# An antibody Fv against arsenate reductase

The binder covers a highly charged surface of arsenate reductase: loops rich in arginine and lysine, beside a helix near the C-terminus that offers both acidic side chains and nonpolar surface. Every structure and binding effect described here is computed, not measured.

Target sequence: MDLTLWHNPRCSKSREAGKLLADRGVAHAIRLYLKEPPSAEEVMGLANRIGRPVSEIVRTKEKAYRALGLAAADDAALAMAISETPVLLERPILDDGRRAVIGRPPEDILTLN

Starting Fv: VH: QVQLQESGPGLVKPSETLSLTCTVSGFSLSNSLLHWVRQAPGKGLEWLGVIVGLRNTKYNTPFTSRLTISVDTSKNQFSLKLSSVTAADTAVYYCARSLTWYLPHWGQGTLVTVSS VL: EIVLTQSPDFQSVTPKEKVTITCRASQSDDIYSHWYQQKPDQSPKLLIKHDSTLESGIPSRFSGSGSGTDFTLTINSLEAEDAATYYCQQSDKYPVTFGQGTKLEIK

Here is the predicted structure of the unmutated complex.
Amino acid sequence: MDLTLWHNPRCSKSREAGKLLADRGVAHAIRLYLKEPPSAEEVMGLANRIGRPVSEIVRTKEKAYRALGLAAADDAALAMAISETPVLLERPILDDGRRAVIGRPPEDILTLN
Amino acid sequence: QVQLQESGPGLVKPSETLSLTCTVSGFSLSNSLLHWVRQAPGKGLEWLGVIVGLRNTKYNTPFTSRLTISVDTSKNQFSLKLSSVTAADTAVYYCARSLTWYLPHWGQGTLVTVSS
Amino acid sequence: EIVLTQSPDFQSVTPKEKVTITCRASQSDDIYSHWYQQKPDQSPKLLIKHDSTLESGIPSRFSGSGSGTDFTLTINSLEAEDAATYYCQQSDKYPVTFGQGTKLEIK
């Protein structure tokens, strides 16, 4: 299984997740999703692999969340909003293509064995 | 449907080891965060620790020297051992399961009294 | 460690009233609150997750919000069955912590 860490290097939780993987010698790719935004389809797939609705992988504290009125949005609209404004994506996420886990706190990524 | 059930002795003598087992069904142990939380009579909830991905543990600071959480996948169980108990360890003990940062699934709780 | 401080510790309330319980985190930044209801001799029951999302099966009179270090649980038109102790919780950093609890009783 190829592991991908959905990563924001400016986020301490995301950096700690990377450190946890490095300290354990776990090979993984890095997805810098702020530079390479996911499509809405990728966001929907990610939510499905996490096993949660898109509303649970969106950062509700971002200014864009309120500015775009996302509290009333359905999953499809949220996925589109995240694709267009990727700072809205919750992070870090460790993803093996079948399952994914939000690292909040970062240690939770270790459920992906 | 997710189920968790605590079991173990209801009475433990001071200085001995408190040992509890949580038997689970309806979910994969390997994909779960498996928690122990306790509540002293009339008091609030106190998180004891978690085991993540079957072998990665985090313990609340006061318990780091006394607490062990472990998993037995063959029995669908995870366990708590708390050594050197005193009367202050008298509480209802809950096992709980999460996939993320909130805890939707709890056992019913089991009272453990530490008394001579 | 992130300490969660709830207010009030106790409140006696009249049915149909709006009740607001607050929870304040000792550290700023990137914290989500989760809320639990606990009735006597029962395990905690998840009500609100991720500041404001209702858990499935929870009545719509419950709502939550959060901003910075301040989080609230609101019961909009209290019912007798809502007499319970309420806890806020975070697990954005280990150790997982709970607020000290807020006990609601019906007048």
């Amino acid at each position: 299984m190829d592991l991908t860490l959905w990563h924001n290097p400016r986020c301490s939780k995301s950096r700690e997740a990377g450190k946890l993987l490095a300290d354990r010698g776990v090979a993984h790719a890095i997805r810098l999703y702020l530079k390479e935004p996911p499509s809405a389809e990728e966001v929907m797939g990610l939510a499905n692999r996490i096993g949660r609705p898109v509303s649970e992988i969106v950062r509700t504290k971002e200014k864009a969340y309120r500015a775009l009125g996302l509290a009333a949005a359905d999953d499809a609209a949220l996925a589109m909003a995240i694709s267009e404004t990727p700072v809205l994506l919750e992070r870090p996420i460790l993803d093996d293509g079948r399952r994914a886990v939000i690292g909040r706190p970062p240690e939770d990524i270790l459920t992906l064995n | 449907q997710v189920q968790l059930q605590e079991s173990g002795p209801g009475l433990v003598k001071p200085s001995e080891t408190l040992s509890l087992t949580c038997t689970v069904s309806g979910f994969s142990l390997s994909n779960s965060l498996l928690h122990w939380v306790r509540q002293a009579p009339g008091k609030g909830l106190e998180w004891l620790g978690v085991i993540v991905g079957l072998r990665n543990t985090k313990y609340n600071t006061p318990f780091t020297s006394r607490l062990t959480i472990s998993v037995d996948t063959s029995k669908n169980q995870f366990s708590l051992k708390l050594s050197s108990v005193t009367a202050a360890d008298t509480a209802v003990y809950y096992c709980a399961r999460s996939l993320t940062w909130y805890l939707p699934h709890w056992g019913q709780g089991t009272l453990v009294t530490v008394s001579s | 460690e992130i300490v969660l401080t709830q207010s009030p510790d106790f409140q006696s309330v009249t049915p149909k009233e709006k009740v607001t319980i607050t929870c304040r985190a000792s550290q700023s930044d990137d914290i989500y609150s989760h809320w639990y209801q606990q009735k006597p001799d029962q395990s905690p029951k998840l009500l609100i997750k991720h500041d404001s999302t209702l858990e499935s099966g929870i009545p719509s009179r419950f709502s939550g919000s959060g901003s910075g270090t301040d989080f609230t649980l609101t019961i909009n038109s209290l019912e007798a069955e809502d007499a319970a102790t309420y806890y806020c919780q975070q697990s954005d950093k280990y150790p997982v912590t709970f607020g000290q609890g807020t006990k609601l009783e019906i007048k």

Numbering runs sequentially along each chain. Initially, light-chain aspartates pair with target R59, K61, R91 and R104, heavy-chain CDR-H2 lies against the helix carrying E107, D108, L110 and T111, and CDR-H3 reaches target R52, E56 and I102.

## The acidic helix and its surroundings

Round 1 combines heavy-chain Y102->N with light-chain Y94->R, and the predicted verdict is strongly detrimental. Heavy-chain Y102 hydrogen-bonds to target R52 and E56, while light-chain Y94 rests on target P105 and E107 and hydrogen-bonds to D108. The variant cannot be placed reliably, so losing either tyrosine, or both, could be responsible.

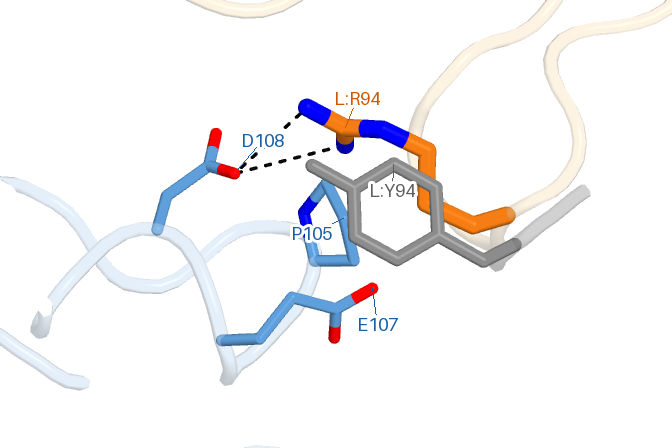
Light-chain Y94->R beside target P105, E107 and D108, with the old side chain gray, the new one orange and target residues blue. Throughout, dashed lines are the polar contacts of just the one model drawn; the text counts only contacts that most of the models share.

Round 2 brings heavy-chain S30->V and V52->I, and the computed consequence for complex formation is a large gain. Position 30 only grazes target T111 and N113, before and after. Isoleucine at 52 keeps valine's contacts with target L110 and T111 and extends to E107. Its extra carbon plausibly improves the fit against the helix, though neither swap is tested alone. Both enter the running best.

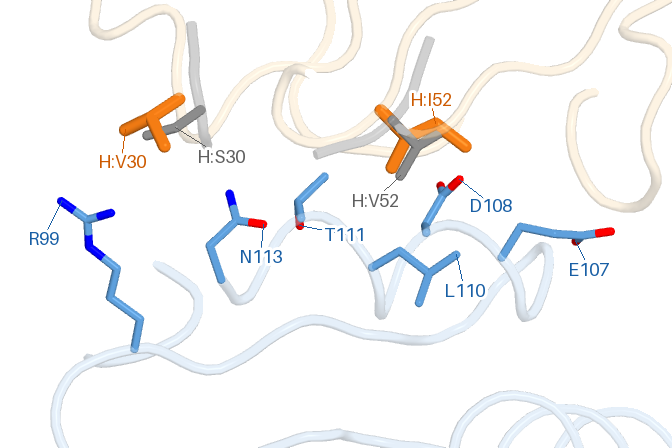
Heavy-chain V52->I and S30->V with target E107, L110, T111 and N113.

With heavy-chain N31->W and light-chain D30->Y, in round 3, affinity is expected to decrease sharply. Heavy-chain N31 hydrogen-bonds to target R99, and light-chain D30 forms a salt bridge with target R104. No dependable structure emerges for the variant, but trading small polar partners of arginines for bulky rings could cost both fit and charge pairing.

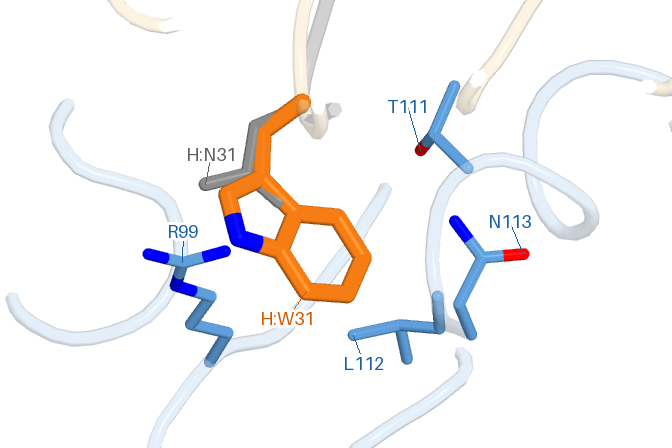
Heavy-chain N31->W, laid onto the earlier design's pose, near target R99, T111 and N113.

Should round 4's heavy-chain N31->Y and I52->T be adopted, the target is predicted to be held far more weakly. Tyrosine still leans on target R99 but loses the hydrogen bond. Threonine, smaller and more polar than isoleucine, keeps target T111 and gives up E107 and L110. Either loss could contribute.

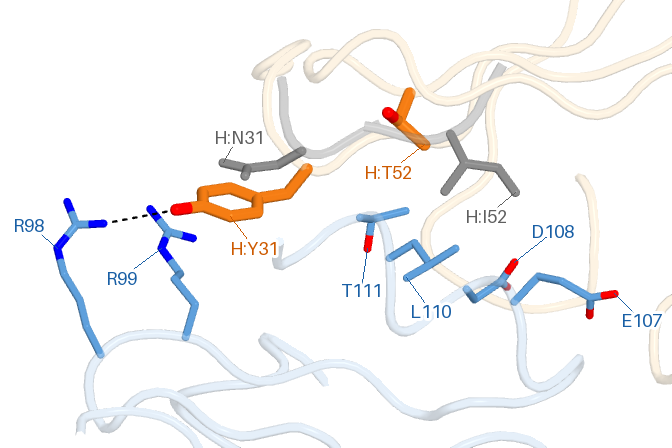
Heavy-chain I52->T and N31->Y with target R99, E107, L110 and T111.

In round 5, heavy-chain L33->F produces much looser modelled binding than the running best. The ring touches target D108 and T111, just as leucine does. Nearby, however, heavy-chain I52 loses target E107 and L110, and heavy-chain N31 stops packing against target R99. The larger side chain may prop its neighbours away from the surface.

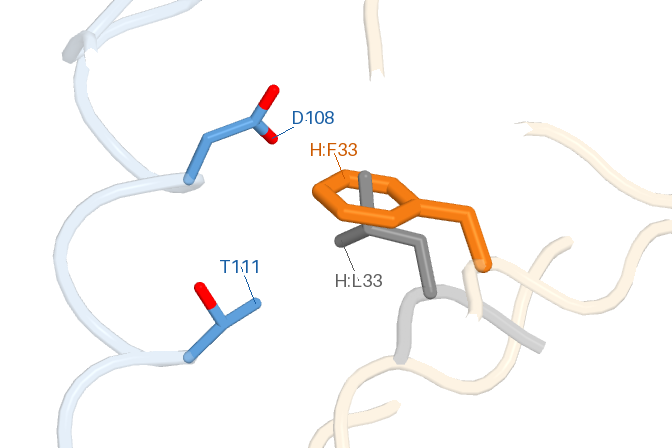
Heavy-chain L33->F against target D108 and T111.

## CDR-H3 and the adjoining light-chain loops

Should the binder carry heavy-chain Y102->F and light-chain Y94->L, as in round 6, its predicted affinity falls steeply. Phenylalanine, lacking the hydroxyl, loses the hydrogen bonds to target R52 and E56 and finds no lasting contact. Leucine still covers target P105 and E107 but cannot hydrogen-bond to D108. Heavy-chain N31 also lets go of target R99, so the cost may be spread over several polar contacts.

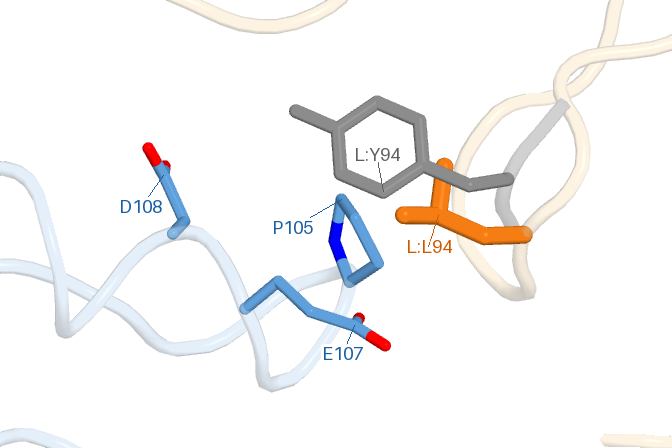
Light-chain Y94->L beside target P105, E107 and D108.

Round 7 pairs heavy-chain Y102->D with light-chain Y32->H, and the computed verdict is severely detrimental. Light-chain Y32 lies against target K61 and R104 and hydrogen-bonds to the T60 backbone. Histidine may be too short for that job, and aspartate at heavy-chain 102 may repel target E56. Without a trustworthy model of this complex, both ideas remain conjecture.

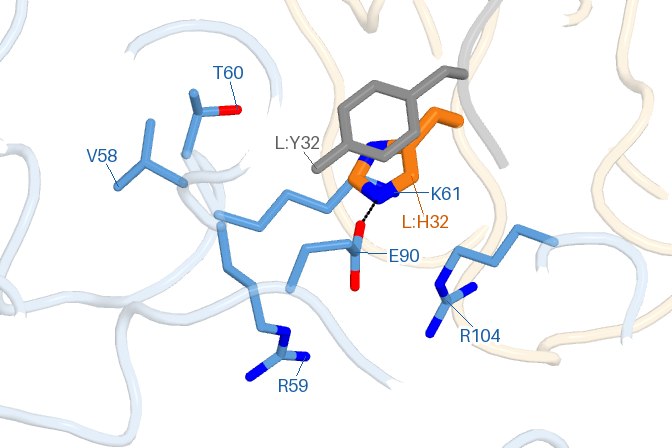
Light-chain Y32->H among target T60, K61, E90 and R104.

For heavy-chain L34->V and W101->T, in round 8, the predicted consequence is a gain in binding. Neither residue at 34 has a persistent target contact. Threonine at 101 keeps tryptophan's contact with target R104 but drops I102, while heavy-chain I52 picks up target D108. The contacts do not clearly explain the gain or assign it to one swap. Both are carried forward.

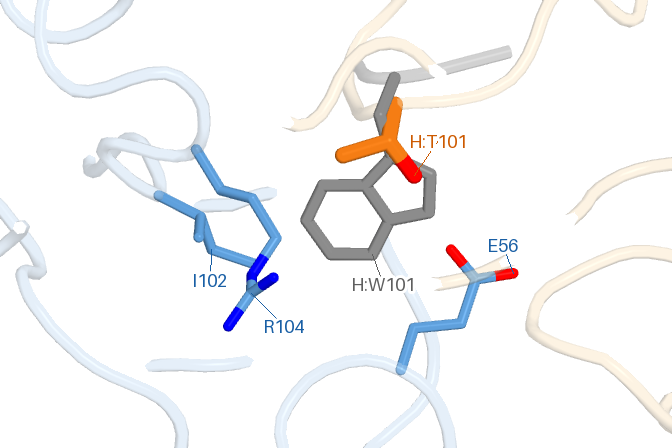
Heavy-chain W101->T near target E56, I102 and R104.

With round 9's heavy-chain Y102->N and light-chain S91->H, affinity is expected to drop a long way. Histidine settles against target P105, which serine only brushes, but asparagine retains none of tyrosine's contacts with target R52 and E56. That loss looks the likelier cause, although crowding by histidine cannot be excluded.

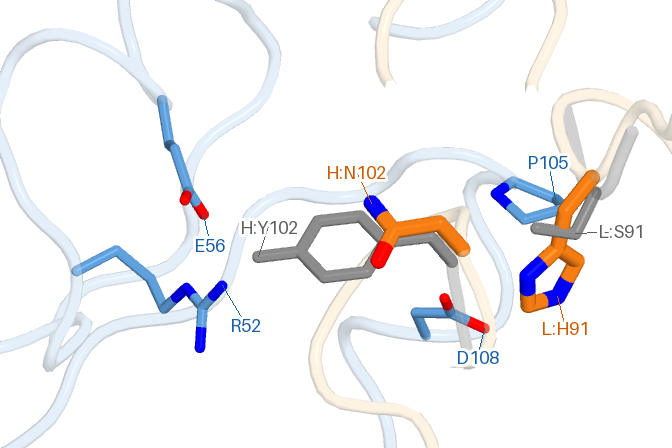
Light-chain S91->H and heavy-chain Y102->N with target R52, E56, P105 and D108.

If heavy-chain S98->K is adopted, in round 10, the target is predicted to be held more tightly. Serine has no stable partner on the target, whereas lysine forms a salt bridge with target D108 and a hydrogen bond to the R104 backbone. Its length and positive tip seem well suited to reaching these oxygens. Heavy-chain T100 also gains packing against target E56 and I102. The swap joins the running best.

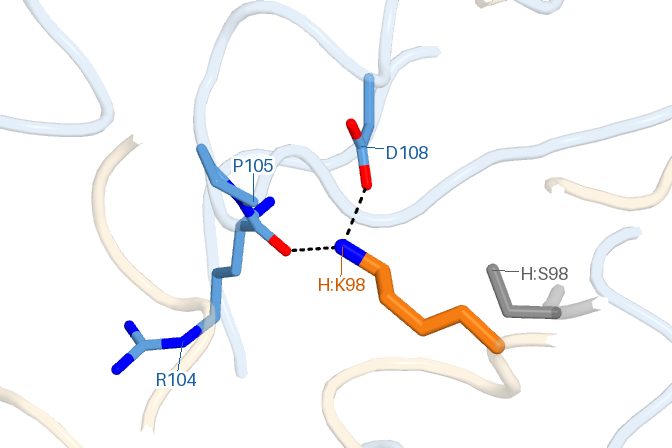
Heavy-chain S98->K with target R104, P105 and D108.

## The flanks of the site

In round 11, heavy-chain N31->E and Y102->H produce computed binding about equivalent to the running best, and are not kept. Glutamate replaces a hydrogen bond to target R99 with salt bridges to R98 and R99, while histidine only skims target E56. A gain may be offsetting a loss, or neither may matter much in this background.

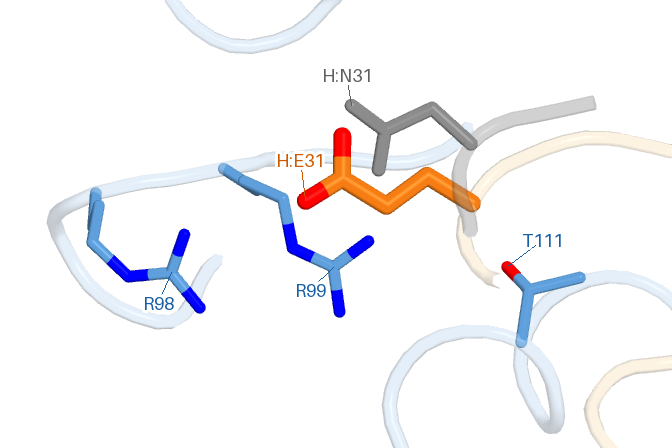
Heavy-chain N31->E near target R98, R99 and T111.

Should the binder carry round 12's heavy-chain I52->L and light-chain I31->N, its predicted affinity holds roughly steady. Leucine keeps target E107 and D108 and exchanges L110 for T111, much as one would expect of a similar aliphatic group. Light-chain 31 bonds to target K61 through the backbone in both versions, which may explain its tolerance. The running best is unchanged.

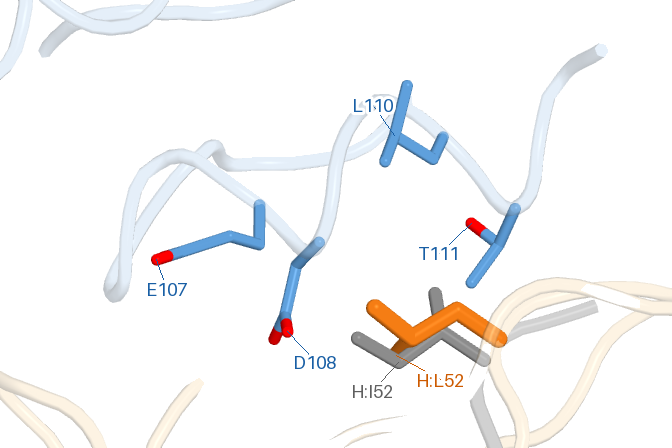
Heavy-chain I52->L against target E107, D108, L110 and T111.

Round 13 tries heavy-chain N56->W, and the modelled effect is inconsequential. Tryptophan keeps the contact with target L110 and adds R24. More contact at this spot apparently brings no net benefit, and asparagine stays.

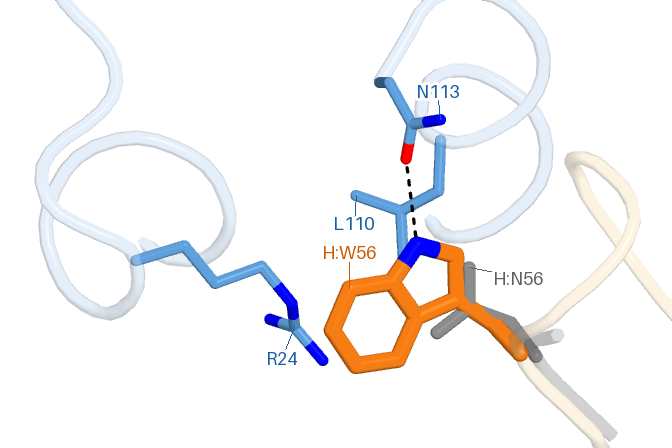
Heavy-chain N56->W near target R24, L110 and N113.

## Around target E107 and D108

For round 14, heavy-chain L33->K with light-chain Y94->R, the computed consequence is a loss of binding. Lysine makes a salt bridge with target D108, and arginine one with target E107. But heavy-chain K58 loses its own bridge to that glutamate, and tyrosine's contacts with target P105 and D108 disappear. Both acids already have lysine partners, so the added charges may mostly compete with them.

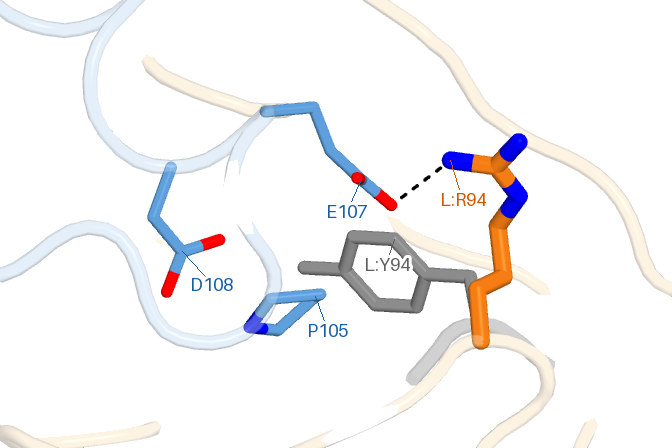
Light-chain Y94->R with target P105, E107 and D108.

With light-chain Y94->H, in round 15, affinity is expected to stay about the same. Histidine preserves the packing against target P105 and E107 without the hydrogen bond to D108. That bond therefore seems dispensable, at least with heavy-chain K98 engaging the same aspartate. Tyrosine remains.

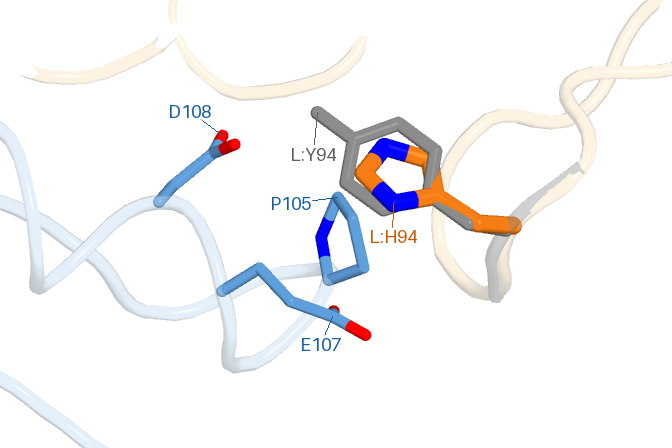
Light-chain Y94->H beside target P105, E107 and D108.

## The interface as a whole

The overall best is the round 10 design, carrying heavy-chain S30->V, L34->V, V52->I, S98->K and W101->T. Its interface is modelled with confidence, and it is predicted to bind far better than the start.

Final Fv: VH: QVQLQESGPGLVKPSETLSLTCTVSGFSLVNSLVHWVRQAPGKGLEWLGVIIGLRNTKYNTPFTSRLTISVDTSKNQFSLKLSSVTAADTAVYYCARKLTTYLPHWGQGTLVTVSS VL: EIVLTQSPDFQSVTPKEKVTITCRASQSDDIYSHWYQQKPDQSPKLLIKHDSTLESGIPSRFSGSGSGTDFTLTINSLEAEDAATYYCQQSDKYPVTFGQGTKLEIK

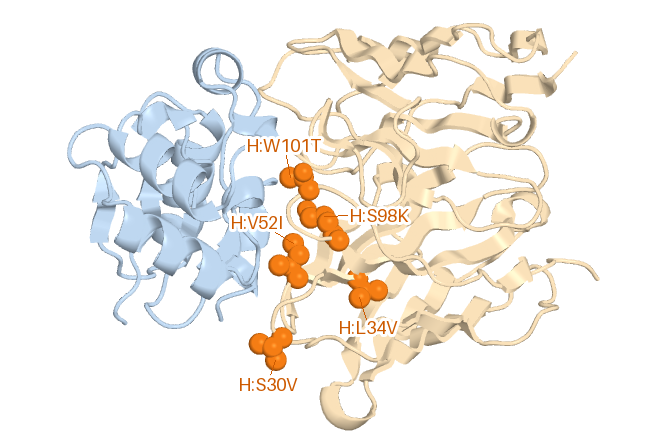
The whole final complex, with the target pale blue, the binder pale orange and side chains that differ from the start as orange spheres.

Along the target's acidic helix, the predictions favor medium aliphatic side chains: leucine at heavy-chain 33, and isoleucine or leucine at heavy-chain 52. They also favor one positive partner per acid, heavy-chain K58 for target E107 and heavy-chain K98 for target D108, the latter being the only gain traced to a single swap. A tyrosine or histidine ring at light-chain 94 covers target P105.

Across the basic loops, the favored design keeps light-chain D30, D51 and D92 for charge pairing, and light-chain Y32 against target K61 and R104. Heavy-chain 31 appears to suit a polar partner for target R99, and threonine suffices at heavy-chain 101. Tyrosine is the safest choice at heavy-chain 102, facing target R52 and E56, although it is never swapped alone.

The predictions argue against phenylalanine at heavy-chain 33. Less certainly, because those swaps come in pairs, they disfavor large rings at heavy-chain 31 or light-chain 30, threonine at heavy-chain 52, and extra positive charge beside acids that are already paired.